Client: An arginine stands out on a helix of my target, beside a hydrophobic patch. The protein is a Belliella response regulator of citrate/malate metabolism, or one domain of it.

The target sequence: MNNINEFEAILLVDDDPVINMLNSKFLRRTGFLHKIWKFESGEEAFNYLSQILEQQKELTNKNPVLVLLDLNMPIYNGWDFLKNFENLNEHIKSHFRIVVLSSSCDGRDIDRANLDKNVHGYIIKPFSIESIDAIEKFFTYS

My starting minibinder: SNSESDLEKKYEKVLRVGKILVKGLLQEAKKKGKKIDEKEIEKIMKEAERDLRDIVELLFDVESEEQKERVMKKVMKEVKVWLRRYLKQ

The predicted pose of the binder on its target:
Amino acid sequence: MNNINEFEAILLVDDDPVINMLNSKFLRRTGFLHKIWKFESGEEAFNYLSQILEQQKELTNKNPVLVLLDLNMPIYNGWDFLKNFENLNEHIKSHFRIVVLSSSCDGRDIDRANLDKNVHGYIIKPFSIESIDAIEKFFTYS
Amino acid sequence: SNSESDLEKKYEKVLRVGKILVKGLLQEAKKKGKKIDEKEIEKIMKEAERDLRDIVELLFDVESEEQKERVMKKVMKEVKVWLRRYLKQ
Repeated sequence: MNNINEFEAILLVDDDPVINMLNSKFLRRTGFLHKIWKFESGEEAFNYLSQILEQQKELTNKNPVLVLLDLNMPIYNGWDFLKNFENLNEHIKSHFRIVVLSSSCDGRDIDRANLDKNVHGYIIKPFSIESIDAIEKFFTYS
Repeated sequence: SNSESDLEKKYEKVLRVGKILVKGLLQEAKKKGKKIDEKEIEKIMKEAERDLRDIVELLFDVESEEQKERVMKKVMKEVKVWLRRYLKQ
């Protein structure tokens, strides 16, 4: 992947609506053209993903959806999201790509996230222009 | 009180976000090879101000328009001072 616009949409999952707005503004300024969904809880974001099965509509777009996932959220944190995501139907999971976006620089959190087969990268906040470059590199074809 | 503490937390957050916005715009300008002169600083501050107004509207949603504008003026002044110090390093 050479361009972030190859994602059909981006889901911003962070309990802080200011961070969601700030990240959305950086994404738009870098030229992202598609839908950005903002979720203020991991549970709301997870319910969105799980509802695709219940709608009984096939996704016709072959491009994946990027999930920018915060780890530290109250009640339903990013680890809870990842645990429940693992149990989703493989067909649903194949439409999503998860990158962790967290303020945690704890090596244990980084290692744990990097060992999760559904996590494609780990970015430490704040989100920046360099974060866009990092995301594109996580998905570069060889 | 908790209300006064809440307003102070909101202010500090807007200031922090303002610095993040300006720093990101500065990195973008440098990546494009632009010389960071007074004209470029003014451009960066104008772009940051547009985005920061949306943040203030979000955080100060129950406060008056007069209070929101006071916050904007104060934060933009502090962010500009911070930017000039940052550039001298």

Consultant: That is the target's Arg29, and the patch includes Val18, Met21, Leu22 and Phe26. Your binder lays its first two helices across them and serves as our baseline until a mutant overtakes it. Every structure and binding verdict here is predicted from a modelled interface, not measured.

Client: Do Ile20→Ser and Leu59→Glu together hurt or help the binder?

Consultant: They are predicted to hurt. Ile20 rests against target Leu22 and Pro126, which serine only grazes. Glu59 still meets target Val18 but brings a negative charge near Asp16. Either lost packing or repulsion could be responsible.

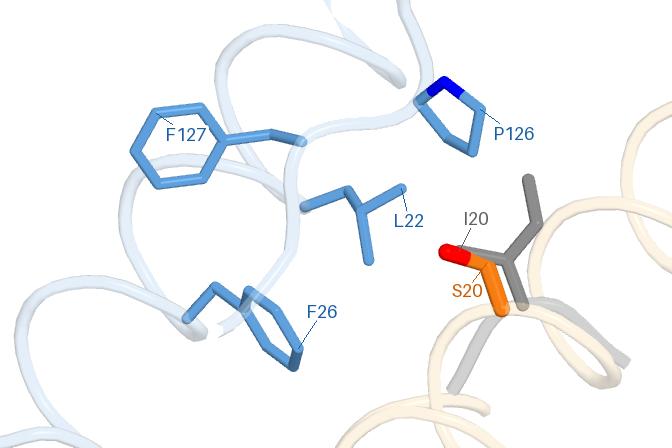
Ile20→Ser near target Leu22, Phe26 and Pro126, with the old side chain gray, the new one orange and target residues blue. Throughout, dashed lines are the polar contacts of just the one model drawn; the text counts only contacts that most of the models share.

Client: What verdict would you give Lys32→Arg?

Consultant: Neutral; predicted binding is flat. Neither side chain keeps a lasting contact with the target, so we keep lysine.

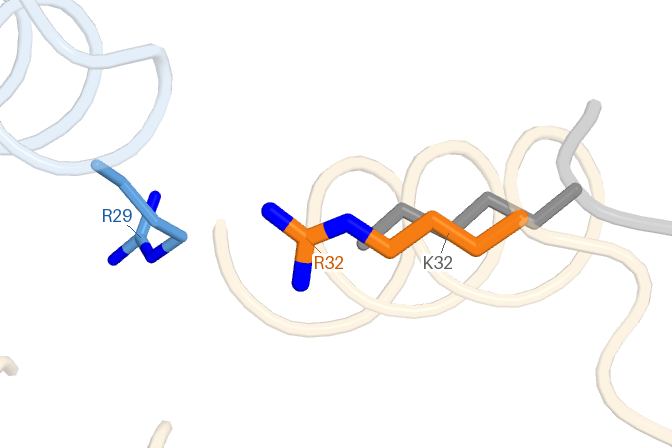
Lys32→Arg, with target Arg29.

Client: Does Gly24→Asp with Lys31→Asn reduce affinity?

Consultant: Yes, predicted affinity falls sharply. Where glycine brushes target Phe26 and Ile129, aspartate presses on Phe26 and pairs with Arg29. Asn31 gives up lysine's salt bridge to target Asp133. That loss, or a charge crowded against an aromatic ring, may outweigh the new pairing.

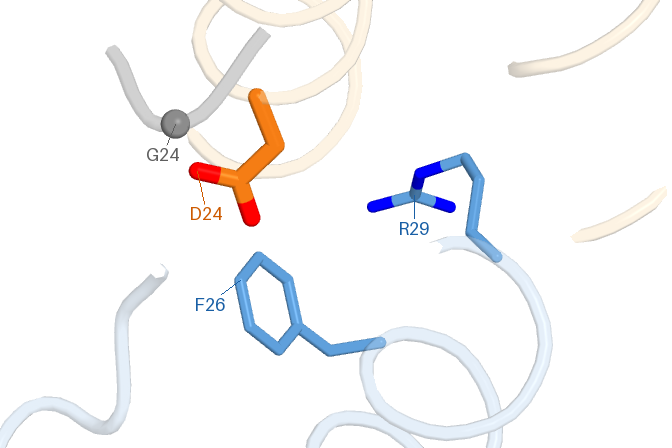
Gly24→Asp beside target Phe26 and Arg29.

Client: Suppose Lys13→Tyr were introduced. What would happen?

Consultant: Binding is expected to weaken greatly. Tyrosine still touches target Val18, but a hydrogen bond replaces lysine's salt bridge to Asp16. The binder's Ile20 also leaves target Leu22, and its Glu28 loses a salt bridge to Arg29, suggesting that the ring disturbs the wider fit.

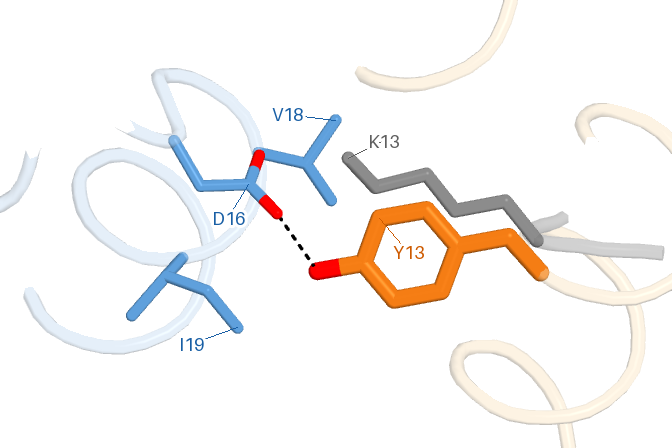
Lys13→Tyr near target Asp16, Val18 and Ile19.

Client: With Val17→Met, is binding tightened or loosened?

Consultant: Loosened, by the look of the prediction. Valine sits against target Leu22, whereas methionine reaches Val18 and Ile19 instead, and the binder's Ile55 loses target Met21. The longer chain may hold the helices apart.

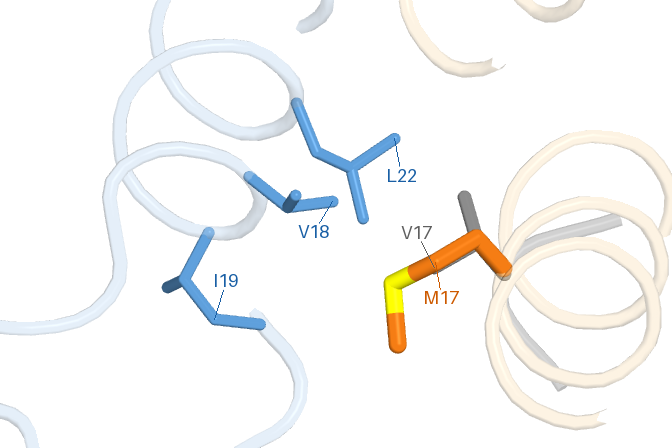
Val17→Met among target Val18, Ile19 and Leu22.

Client: Where does the Lys13→Phe mutant land relative to the baseline?

Consultant: Far below it in predicted binding. No reliable bound arrangement emerges, so I cannot describe new contacts. Both aromatics fare badly here, perhaps because a flexible, positive chain fits better beside target Asp16.

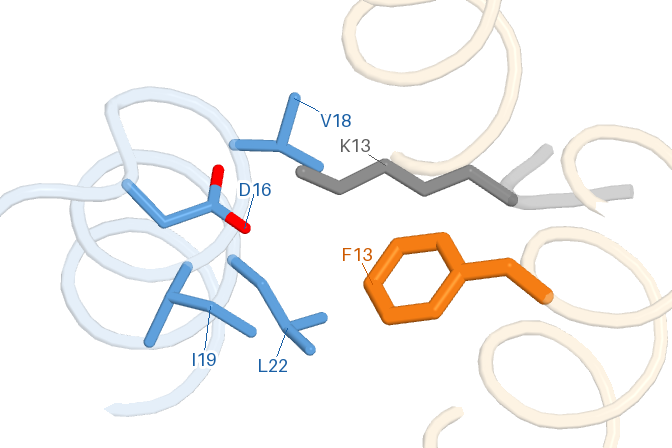
Lys13→Phe, with target Asp16, Val18, Ile19 and Leu22.

Client: Does Val17→Ala with Lys31→His hurt or help?

Consultant: It helps in the prediction and becomes the baseline. Alanine only skims target Val18 and Leu22, while His31 trades the Asp133 salt bridge for packing on target Ile129. On the binder's second helix, Asp54 gains target Met21 and Ile55 gains Leu22, although the binder's Lys13 loses its contacts. A smaller residue at 17 may let the binder settle differently, but neither substitution can take sole credit.

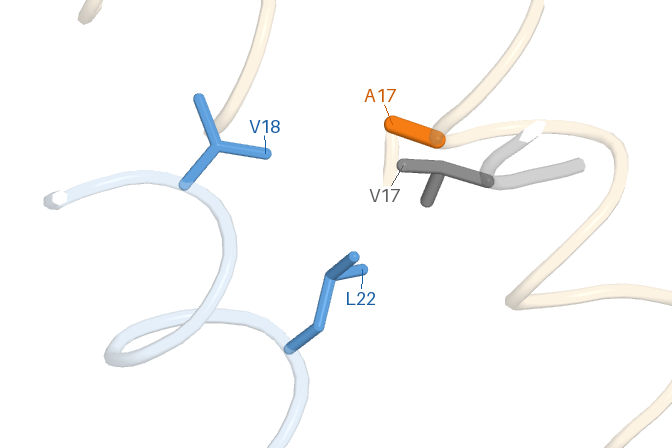
Val17→Ala beside target Val18 and Leu22.

Client: And your verdict on Leu21→Tyr with Glu47→Asp?

Consultant: Favourable; predicted binding goes up, and both are carried forward. In this baseline Leu21 packs only against target Leu22, while tyrosine spans Leu22, Lys25 and Phe26. Asp47 forms a salt bridge with target Arg29, which glutamate scarcely reaches. The binder's His31 also gains a hydrogen bond to target Asp133. Together these apparently outweigh the binder's Asp51 losing its salt bridges and its Lys43 and Arg50 nearing the positive Arg29.

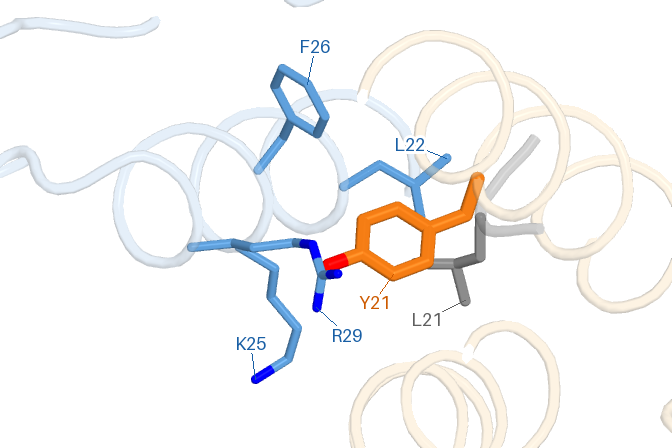
Leu21→Tyr among target Leu22, Lys25, Phe26 and Arg29.

Client: Does Asp51→Trp with Leu58→Val reduce affinity?

Consultant: Yes, steeply, according to the model. Tryptophan keeps aspartate's contact with target Lys25 and adds Leu22, but removes a negative charge beside that lysine. The shorter Val58 keeps target Met21 and loses Pro17. Excess bulk at one position or insufficient reach at the other could explain it.

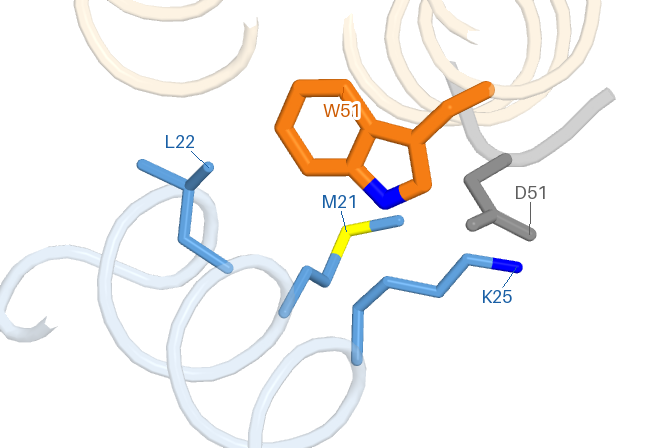
Asp51→Trp near target Met21, Leu22 and Lys25.

Client: Suppose we introduce Ile20→Val and Asp51→Gly?

Consultant: Predicted binding becomes much weaker. Valine preserves the contact with target Leu22, but glycine all but abandons Lys25, and the binder's Ala17 slips off Leu22. Glycine also tends to destabilize helices, though the two substitutions cannot be separated here.

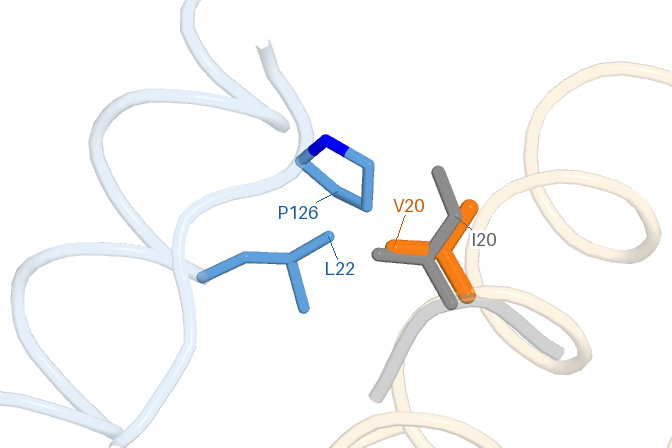
Ile20→Val, with target Leu22 and Pro126.

Client: With Leu25→Gln and Glu28→Gln, is binding tightened or loosened?

Consultant: Greatly loosened, the model suggests. Gln25 lies against target Arg29 as leucine does. Gln28 swaps the Arg29 salt bridge for a hydrogen bond to its backbone and a contact with Thr30. Meanwhile the binder's Tyr21 loses target Lys25 and Phe26, so two neutral polar groups may support this region poorly.

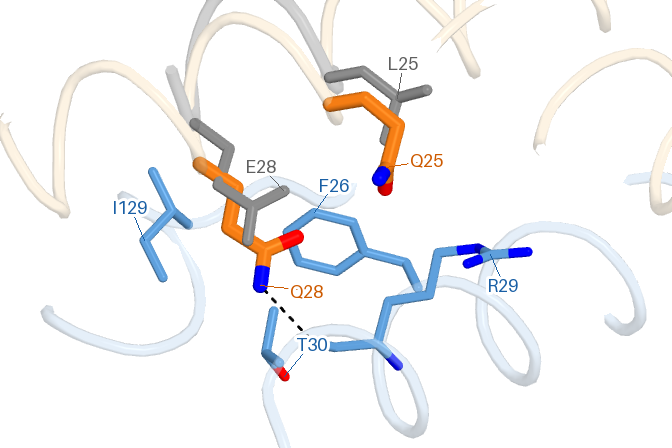
Leu25→Gln and Glu28→Gln near target Phe26, Arg29, Thr30 and Ile129.

Client: Where does the mutant with Leu25→Tyr and Leu58→Met land?

Consultant: Far below the baseline, as predicted binding goes. Tyr25 keeps target Arg29, and Met58 adds Val18 to leucine's Pro17 and Met21, so their own contacts do not explain the drop. The binder's Tyr21 again loses target Phe26, hinting that Leu25 helps position it.

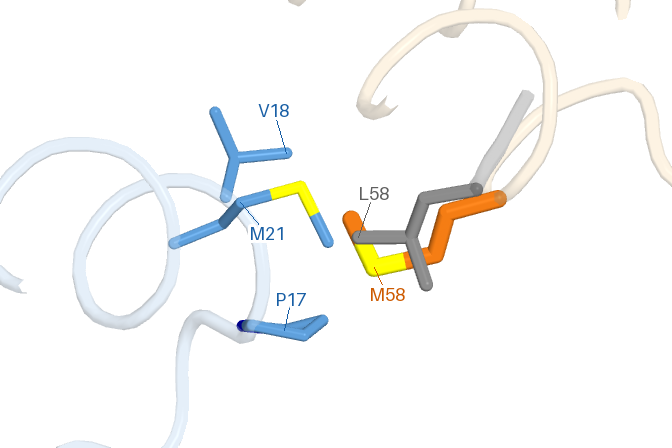
Leu58→Met beside target Pro17, Val18 and Met21.

Client: Does Glu42→Gln hurt or help?

Consultant: Neither, in the prediction. This second-helix position has no persistent target contact with or without its charge, and the baseline stands.

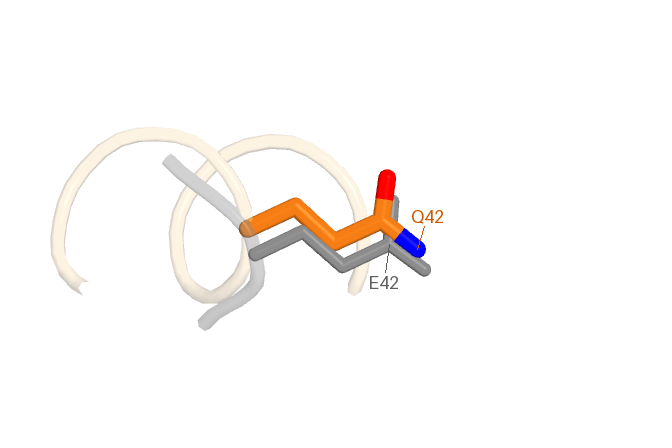
Glu42→Gln, with no target residue close enough to draw.

Client: What is your verdict on Asp47→Asn?

Consultant: Unfavourable; predicted binding goes down. Asparagine is nearly the same size but uncharged, and the salt bridge to target Arg29 fades to a glancing touch. This single substitution suggests that the charge matters, while the earlier glutamate's poor contact suggests that placement does too.

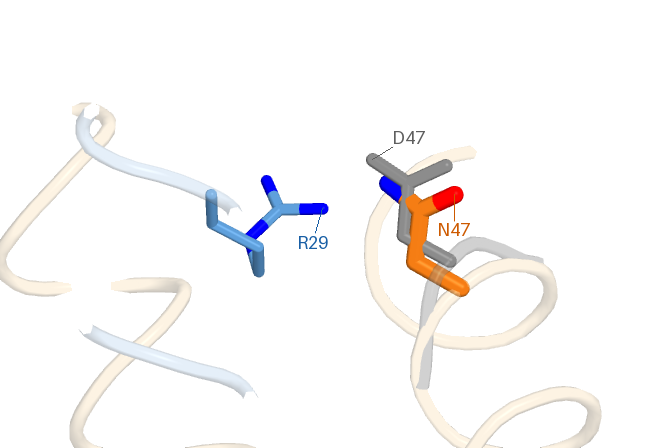
Asp47→Asn next to target Arg29.

Client: Does Asp51→Glu with Leu58→Trp reduce affinity?

Consultant: Yes, it lowers predicted affinity. Glu51 adds a salt bridge to target Lys25, and Trp58 covers Pro17 and Met21 as leucine does. However, the binder's Tyr21 loses Lys25, and its His31 loses the hydrogen bond to target Asp133. The larger side chains may shift the binder enough to cost more than they add.

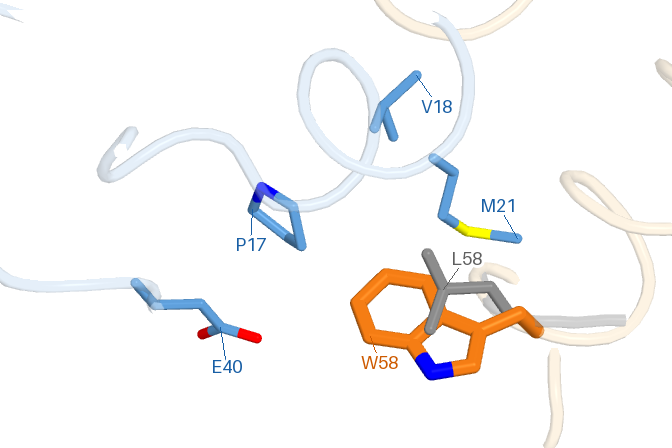
Leu58→Trp near target Pro17, Val18 and Met21.

Client: Suppose Glu28→Leu were introduced?

Consultant: Binding is predicted to improve, giving a new baseline. Glutamate packs and forms a salt bridge with target Arg29. Leucine forfeits that bridge but nestles among Phe26, Arg29, Thr30 and Ile129. The binder's Asp51 now pairs with Arg29, and its Lys13 regains target Asp16 and Val18. Position 28 seems to face a largely nonpolar recess, and the second helix can satisfy the arginine's charge.

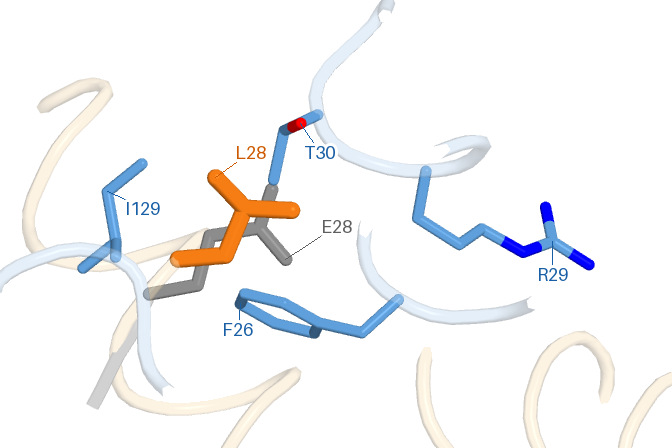
Glu28→Leu among target Phe26, Arg29, Thr30 and Ile129.

Client: With Val79→Leu, is binding tightened or loosened?

Consultant: Seemingly neither, in the model. The position lies on the binder's third helix, where neither residue steadily touches the target, so valine stays.

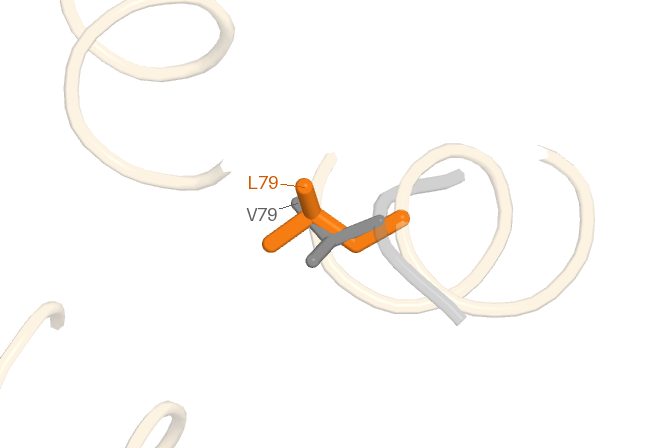
Val79→Leu, with no target residue within drawing range.

Client: Which design comes out best overall?

Consultant: The one carrying Val17→Ala, Leu21→Tyr, Glu28→Leu, Lys31→His and Glu47→Asp. Its predicted binding is far better than the start's, and its interface is modelled with confidence.

Its sequence: SNSESDLEKKYEKVLRAGKIYVKGLLQLAKHKGKKIDEKEIEKIMKDAERDLRDIVELLFDVESEEQKERVMKKVMKEVKVWLRRYLKQ

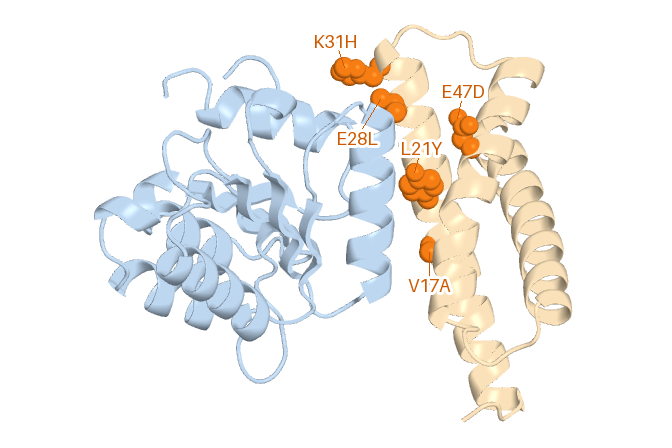
The whole final complex, with the target pale blue, the binder pale orange and side chains that differ from the start as orange spheres.

Client: So what does this target want from a binder?

Consultant: The predictions favor a closely fitted hydrophobic centre with charges around it. On the binder's first helix, that means small Ala17 against target Leu22, Ile20 by Pro126, aromatic Tyr21 across Leu22, Lys25 and Phe26, Leu25 on Arg29, and Leu28 reaching Phe26 and Ile129. On the second, aliphatic Ile55, Leu58 and Leu59 cover the patch around target Val18 and Met21.

At the edges, they favor the binder's Lys13 by target Asp16, His31 by Ile129 and Asp133, and aspartates at 47, 51 and 54 facing Arg29 and Lys25.

They disfavor aromatics at binder position 13, methionine at 17 and removing the charge at 47. Shrinking Ile20, charging Gly24 or Leu59, and replacing Leu25, Asp51 or Leu58 also look risky, though that evidence comes only from paired substitutions. Above all, avoid judging a salt bridge alone, since gaining one can accompany weaker predicted binding, and trading one for broader packing can strengthen it.